The target is the glycine cleavage system H protein from Streptomyces.

Target sequence: MVPSDLKYTKEHTWMREGGPEFRIGITEYGQEQLGDVVFVELPEVGRHVMAGEAVSVVESPSGQVRVQTPRSGVVTAVNSDLDNQPEWVNGDPYGEGWLFCIRPDRGAPAYGLIDAATYEELFG

Starting nanobody, numbered sequentially along the chain: QVQLQESGGGLVEAGGSLRLSCLGSGLISSLKIVGWFRQAPGKEREFVASISTSTGSTNYADSVKGRFTISRDNAKNTVYLQMSSLKPEDTAVYYCAGPDEDDYAVWGQGTQVTVSS

Predicted structure:
């Protein structure tokens, strides 16, 4: 199920807008393609990141996914529970499996964002 | 890996103009987006303008719209920031940056712009 209140990328990143900070993670489809997550590399809080930059890495035995931020901004929070519970990315990708938050730079463009309807049409 | 070098900064009076250049040591088109950012003393670095290397689409921070223009010259492997109607509030170190083909950030060293009143 593709949550209707999020924005997505074709690289299987979701972003929840709706406040001064935006939350970012990988989609249900993205975690299915990756397999059982065993490690998550999270960014340092305070890092200034740019749209399209890889900010986090999610790793399974079969490969890894570099998670780009769709917007430039400053990292304000990371999901440190994933250090010990990386499988939350598989079990609850839109909830407890979130990766990091940013405070977006004002005026900065989105990179590669599509709405939920378009994402669902492409990937089901 | 592309390296980026800014130039064109300096001291200018309010109302004046400057053009900043961002020169790549490798093909700057290998960066997906090239952006200009600025950081004033004691403040967080902020977005100024960006240009897509594939489509040429541009975006600007509200504070600079109508005054700054970002452009690209493929033949010179350079991205420019034309700054006009400069204000003391534009005083900052200006950086160009972009994610490379592996999505790693490439940042220049920065060029100082000082706008006197």

Every structure and ranking here comes from computer prediction, and none has been measured in the lab.

## Trial 1: Positions 99 and 105

Pro99→Ile + Ala105→Leu ranks far lower than the starting design. Both positions are in the nanobody's CDR3 loop, where Pro99 rests against the target's Met50 and Gly52, and Ala105 against its Glu53. The variant has no reliable predicted placement on the target. Larger side chains may crowd this patch, but either mutation could be responsible.

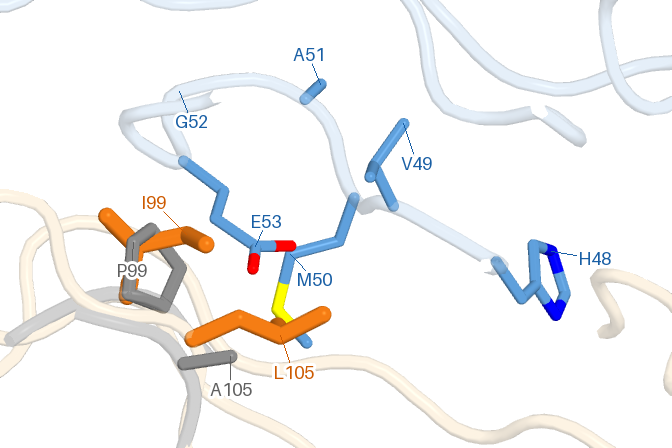
Pro99→Ile + Ala105→Leu on the earlier pose near Met50, Gly52 and Glu53, with old side chains gray, new ones orange and target residues blue. Each close-up shows one of several predicted models, with close polar atoms joined by dashes; the description keeps to bonds found in a majority of the models.

## Trial 2: Position 103

Asp103→Tyr ranks about level with the starting design, which stays in place. In CDR3, Asp103 lies against the target's Ala54 and Gln68, hydrogen bonding backbone to backbone with Ala54 and also bonding to Gln68. Tyrosine keeps the packing and the backbone link but drops the bond to Gln68, and the neighboring binder residue Asp102 loses its backbone hydrogen bond to the target's Arg66. The link to Ala54 needs no particular side chain, which may explain the tolerance.

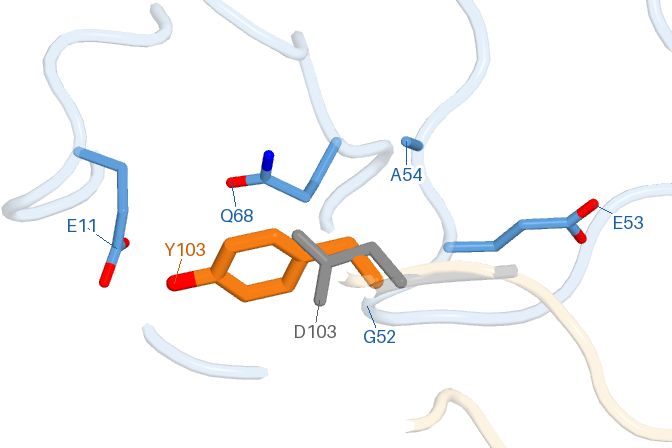
Asp103→Tyr beside the target's Ala54 and Gln68.

## Trial 3: Positions 32 and 97

With Lys32→Leu + Ala97→Asp, the design ranks far lower. Lys32 in CDR1 had leaned on the target's Tyr111, and Ala97 in CDR3 on its Met50, but the prediction no longer settles on a binding position. A carboxylate is a poor partner for methionine's oily side chain, so Asp97 is a plausible cause, though the loss of the lysine may matter too.

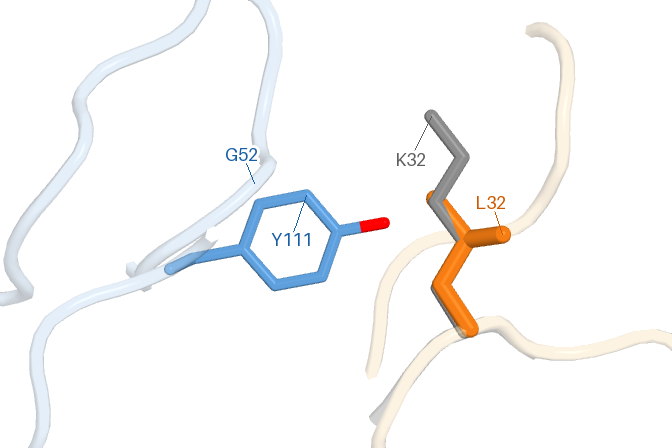
Lys32→Leu on the earlier pose, near the target's Gly52 and Tyr111.

## Trial 4: Positions 33 and 99

Ile33→Thr + Pro99→Phe also ranks far lower. Ile33 in CDR1 only grazes the target's Ala51, while Pro99 sits against Met50 and Gly52. The variant's placement is too uncertain to read contacts from. A phenyl ring may be too much for proline's compact spot, and the more polar threonine could disturb CDR1.

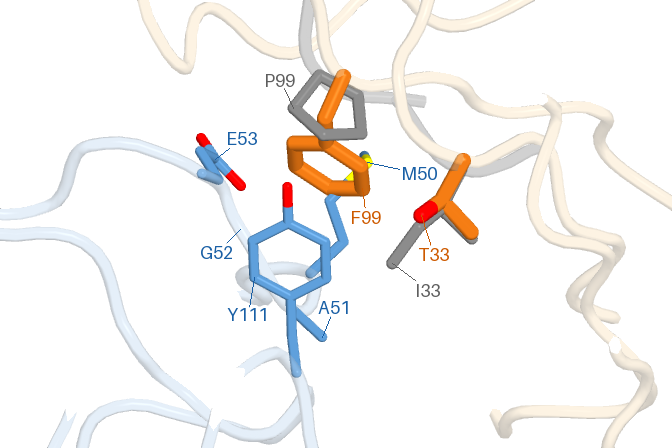
Ile33→Thr + Pro99→Phe on the earlier pose, near the target's Met50, Ala51 and Gly52.

## Trial 5: Positions 99 and 105

Pro99→Val + Ala105→Glu ranks lower, again without a dependable pose. Valine is close to proline in size and could reasonably take its place by the target's Met50 and Gly52. Glutamate, however, brings a negative charge to where Ala105 touched the target's Glu53. Repulsion is the likelier explanation, although this pair cannot establish it.

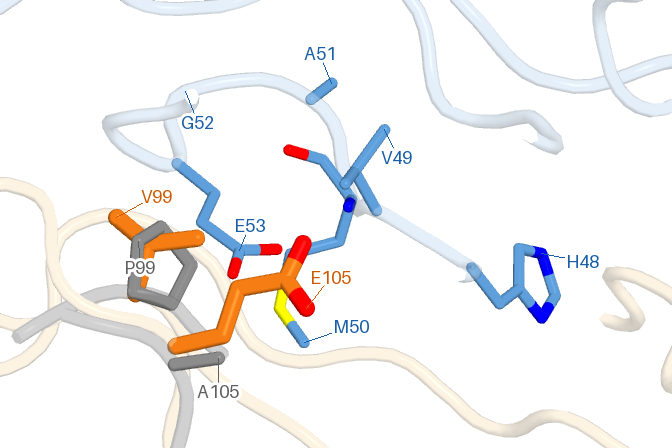
Pro99→Val + Ala105→Glu on the earlier pose, near the target's Met50, Gly52 and Glu53.

## Trial 6: Positions 50 and 97

The pair Ser50→Phe + Ala97→Ile ranks far lower. The binder's Ser50, in CDR2, had just brushed the target's Pro109, and Ala97 had met the target's Met50. Both replacements suit those nonpolar partners chemically, yet no convincing complex emerges. Together they may add more bulk than the space allows.

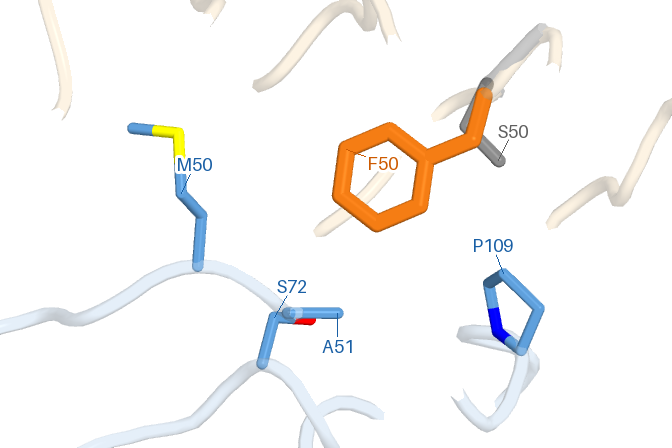
Ser50→Phe on the earlier pose, near the target's Met50 and Pro109.

## Trial 7: Positions 32 and 99

Lys32→Arg + Pro99→Asp ranks far below the starting design, and its position on the target is unresolved. Arginine preserves the charge and long reach of the lysine that lay against the target's Tyr111. Aspartate is the sharper change, setting a negative charge against the target's Met50 and close to its Glu53, which probably suits neither.

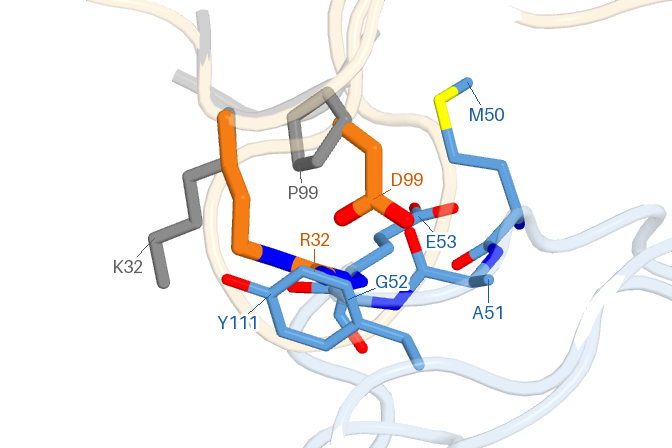
Lys32→Arg + Pro99→Asp on the earlier pose, near the target's Met50, Glu53 and Tyr111.

## Trial 8: Positions 59 and 103

Asn59→Ala + Asp103→Ser ranks far higher and becomes the best design so far. In CDR2, Ala59 touches the target's Pro109 just as asparagine did. Ser103 keeps aspartate's contacts with the target's Ala54 and Gln68, hydrogen bonds included, and adds a hydrogen bond to the backbone of Gly52.

A small hydroxyl can donate a hydrogen bond where a carboxylate cannot, and the swap removes a negative charge near the target's Glu53. That is an appealing explanation, but Ala59 may share the credit. Both mutations carry forward.

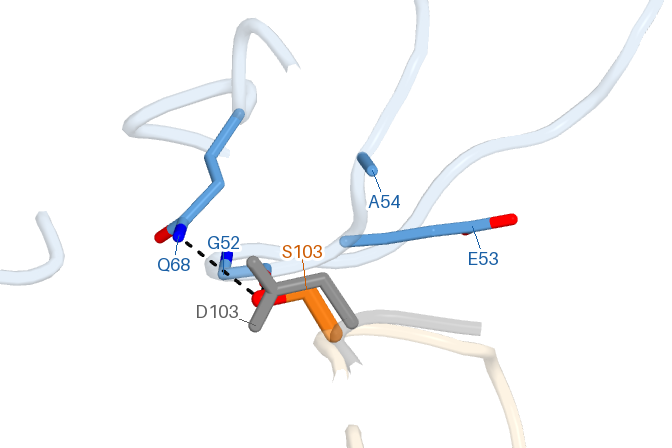
Asp103→Ser among the target's Gly52, Glu53, Ala54 and Gln68.

## Trial 9: Positions 32 and 99

Lys32→Arg + Pro99→Gly ranks far lower than the new best design. No trustworthy pose shows whether arginine takes over lysine's contact with the target's Tyr111. Glycine removes the ring that met the target's Met50 and Gly52 and makes the backbone much more flexible, so CDR3 may lose both contact and shape.

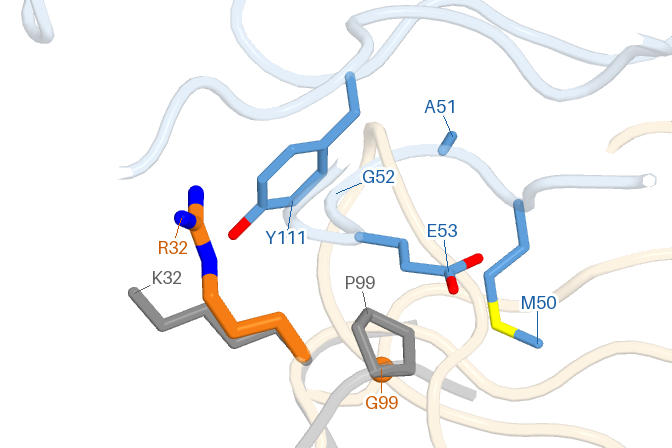
Lys32→Arg + Pro99→Gly on the earlier pose, near the target's Met50, Gly52 and Tyr111.

## Trial 10: Positions 97 and 99

Ala97→Asp + Pro99→Trp ranks far lower as well. Both original residues touch the target's Met50, which is now offered a charge at one position and a very large ring at the other. The prediction cannot place the binder with any certainty, and either change could account for that.

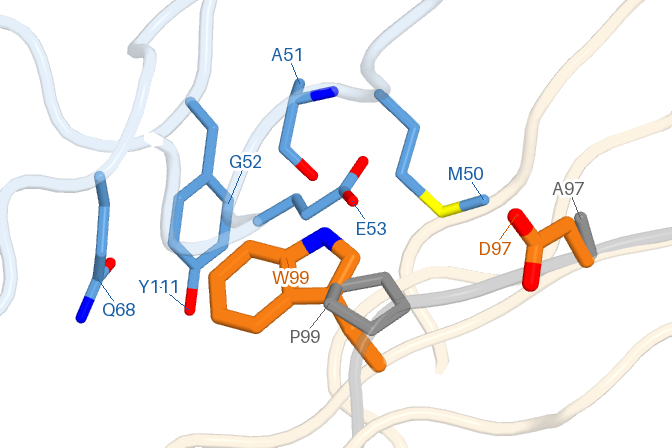
Ala97→Asp + Pro99→Trp on the earlier pose, around the target's Met50 and Gly52.

## Trial 11: Positions 97 and 104

For Ala97→Leu + Tyr104→Phe, the ranking is far lower. The binder adopts a different pose, in which Leu97 touches the target's Pro109 as well as Met50. Position 104 in CDR3, formerly at the fringe of the target's Arg66, now lies against its Gly107. The new contacts do not explain the drop, but the shift suggests that the earlier arrangement has trouble accommodating the pair, perhaps because of leucine's size.

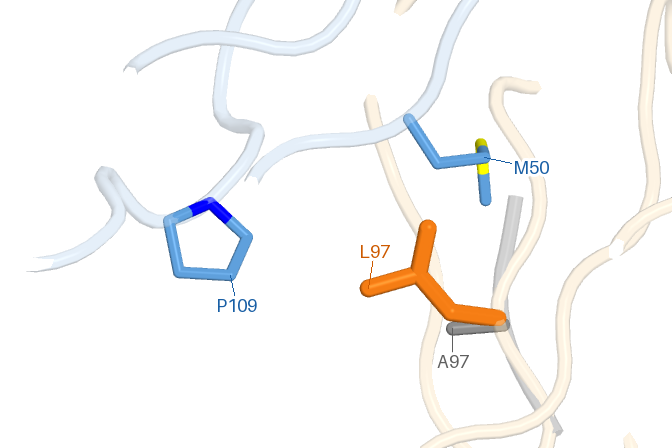
Ala97→Leu near the target's Met50 and Pro109, with the old binder laid onto the new pose.

## Trial 12: Positions 99 and 104

Pro99→Val + Tyr104→Arg ranks higher, and both mutations join the best design so far. Val99 keeps the contact with the target's Met50 and trades Gly52 for Glu53, while the binder's framework residue Phe37 now reaches Met50 too. Arg104 sits close to the target's Arg66, a pairing of like charges that does not explain the gain.

Closer nonpolar packing around Met50 may be the benefit, though valine's effect is not isolated. Its presence here does strengthen the suspicion that Glu105 was the problem in trial 5.

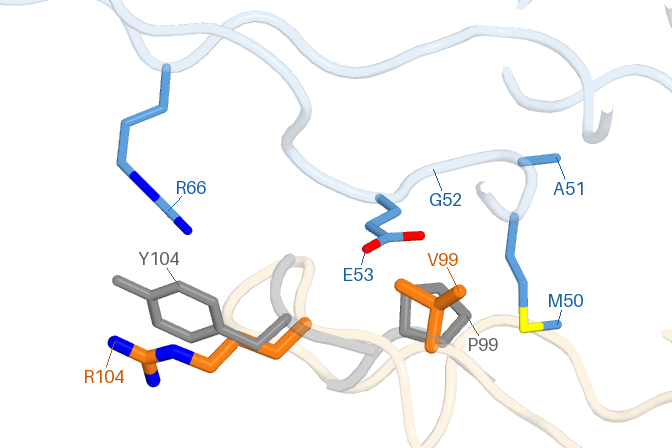
Pro99→Val + Tyr104→Arg near the target's Met50, Glu53 and Arg66.

## Trial 13: Positions 32 and 99

Lys32→Arg + Val99→Ile ranks lower. By now Lys32 hydrogen bonds to the target's Gly52 backbone besides resting on Tyr111, and arginine does the same. Ile99 adds Gly52 to valine's contacts with Met50 and Glu53, and the binder's Ile33 gains a contact with Tyr111. However, the binder's Ser103 loses its hydrogen bond to Gly52 and its contact with Glu53. The larger residues may be nudging serine out of place.

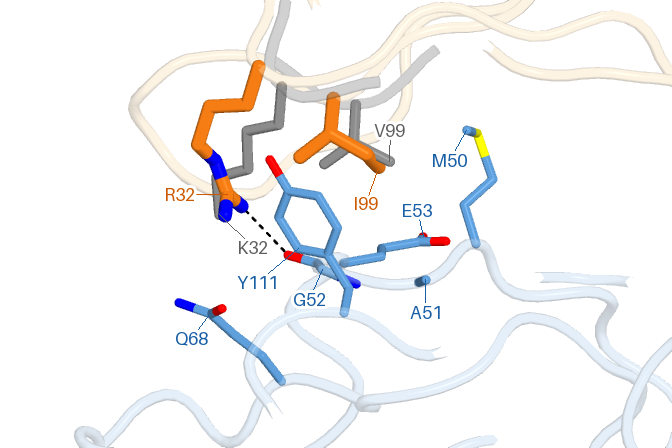
Lys32→Arg + Val99→Ile near the target's Met50, Gly52, Glu53 and Tyr111.

## Trial 14: Positions 99 and 103

Val99→Ile + Ser103→Lys ranks far lower and leaves the pose in doubt. Valine had lain against the target's Met50 and Glu53, with serine nestled among Gly52, Glu53, Ala54 and Gln68. Lysine might seem a good match for Glu53, but its long chain probably cannot reproduce serine's short-range hydrogen bonds. Size alone is an incomplete explanation, since tyrosine was tolerated here earlier, and Ile99 may contribute.

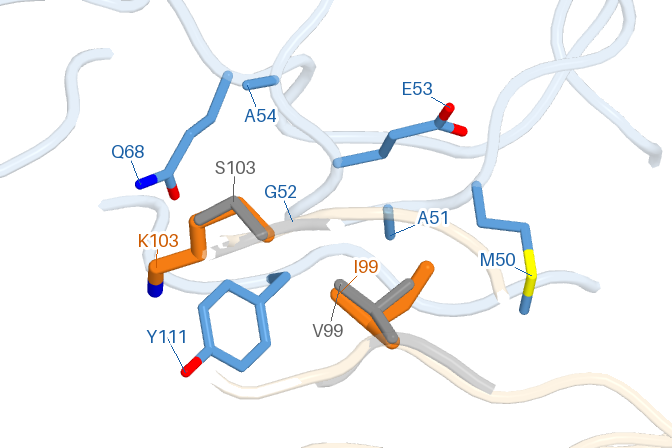
Val99→Ile + Ser103→Lys on the earlier pose, near the target's Met50, Glu53, Ala54 and Gln68.

## Trial 15: Position 35

Gly35→Phe ranks higher and is carried forward in the best design so far. Glycine at this CDR1 position made no consistent contact, whereas the phenyl ring reaches both Met50 and Pro109 of the target. Nearby, the binder's Ser50 settles against Pro109 as Ala59 moves off it. With only one mutation, the gain belongs to phenylalanine, most likely because it fills an empty space between nonpolar side chains.

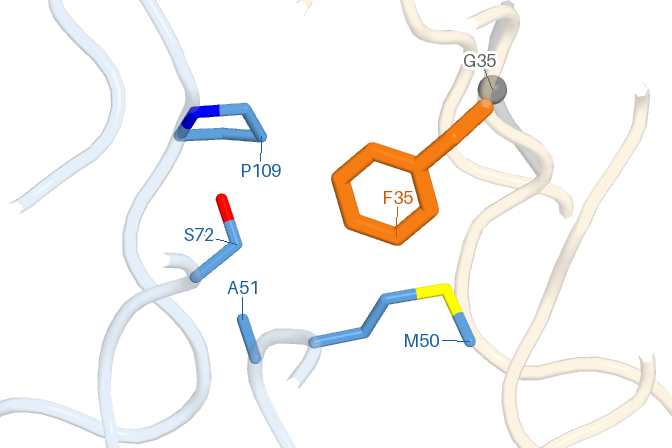
Gly35→Phe near the target's Met50 and Pro109.

## Trial 16: Positions 35 and 103

Phe35→Leu + Ser103→Gly ranks lower. Leucine still meets the target's Met50 but falls short of Pro109. Glycine retains only the backbone link to the target's Ala54, giving up serine's packing and its hydrogen bonds to Gly52 and Gln68. The binder's Lys32 picks up contacts with those same residues and Ala59 returns to Pro109, but this apparently does not make up for the smaller side chains.

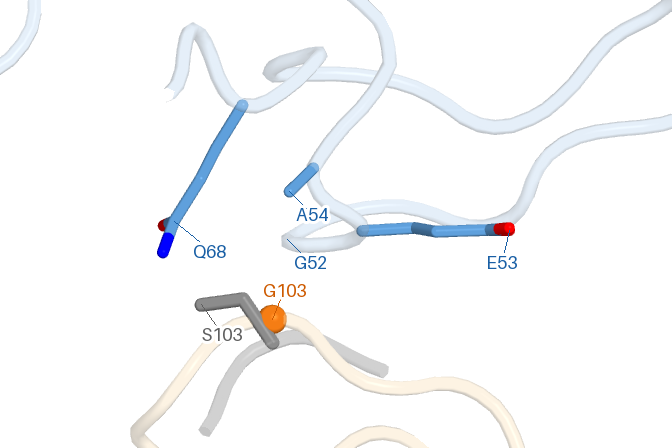
Ser103→Gly beside the target's Gly52, Glu53, Ala54 and Gln68.

## Trial 17: Positions 32 and 98

Lys32→Ile + Gly98→Trp ranks far lower. Isoleucine still rests on the target's Tyr111 but has no amine to bond with the Gly52 backbone. In CDR3, Trp98 only skims the target's Met50, as glycine did, and the binder's Ala59 regains Pro109. The lost hydrogen bond may hurt, and tryptophan could strain the loop while adding little contact.

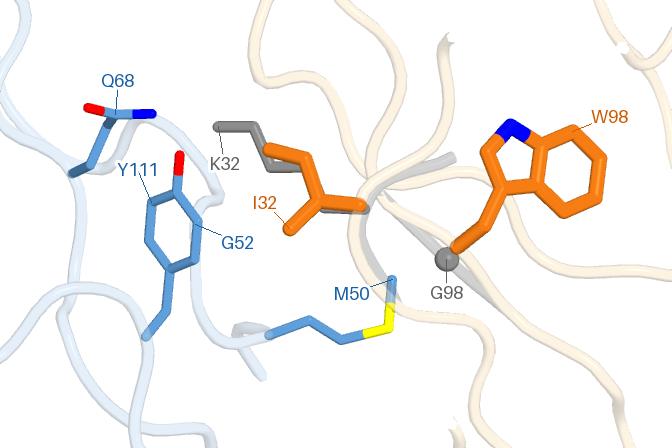
Lys32→Ile + Gly98→Trp near the target's Met50, Gly52 and Tyr111.

## Trial 18: Positions 103 and 104

Ser103→Asp + Arg104→Glu leaves the ranking essentially unchanged and is not adopted. Aspartate keeps the bonds to the target's Ala54 and Gln68 but loses the Gly52 hydrogen bond and the Glu53 contact. Glu104 forms a salt bridge with the target's Arg66, which arginine had only approached. The gain and the losses may cancel.

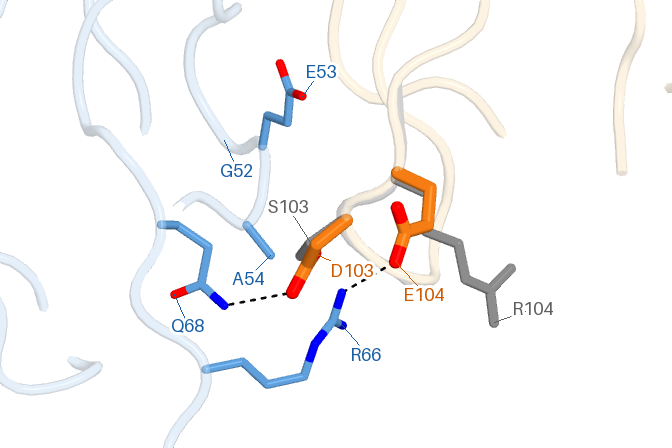
Ser103→Asp + Arg104→Glu near the target's Gly52, Ala54, Arg66 and Gln68.

## What this target wants

The best design overall comes from trial 15 and carries Gly35→Phe + Asn59→Ala + Pro99→Val + Asp103→Ser + Tyr104→Arg. It ranks far higher than the start, with a confidently predicted interface.

Final sequence: QVQLQESGGGLVEAGGSLRLSCLGSGLISSLKIVFWFRQAPGKEREFVASISTSTGSTAYADSVKGRFTISRDNAKNTVYLQMSSLKPEDTAVYYCAGVDEDSRAVWGQGTQVTVSS

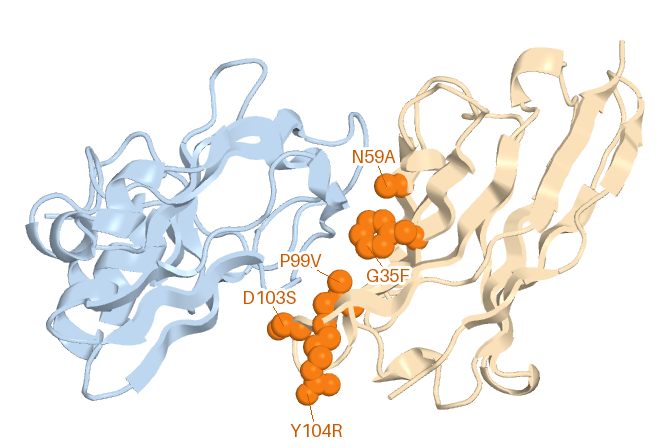
The final complex, with the target pale blue, the binder pale orange and the side chains that differ from the start as orange spheres.

The predictions favor a fitted nonpolar surface around the target's Met50, supplied by the binder's Phe35, Phe37, Ala97, Val99 and Trp107. The clearest lesson is an aromatic ring at position 35, bridging to the target's Pro109. Small alanine at 97 and compact valine at 99 look preferable to bulkier or acidic residues, though those alternatives were only tried in pairs.

Along the target's stretch from Gly52 to Ala54, the favored design uses hydrogen bond donors. Lys32 bonds to the Gly52 backbone and lies on the target's Tyr111, as does Ile33. Ser103 bonds to Gly52, Ala54 and Gln68, although aspartate holds level there when paired with Glu104, and position 104 shows no clear charge preference.

The framework supplies contacts that no trial tests. The binder's Phe47 covers the target's loop from Asp105 to Pro109, its Phe37 and Arg45 meet the target's His48, and its Glu44 and Asp62 form salt bridges with the target's Arg103 and Arg106, respectively.

On this predicted evidence, avoid charge against Met50, an acidic or larger residue at binder position 105 beside Glu53, added bulk at 97 to 99, and changes that strip the hydrogen bonding side chains from 32 or 103.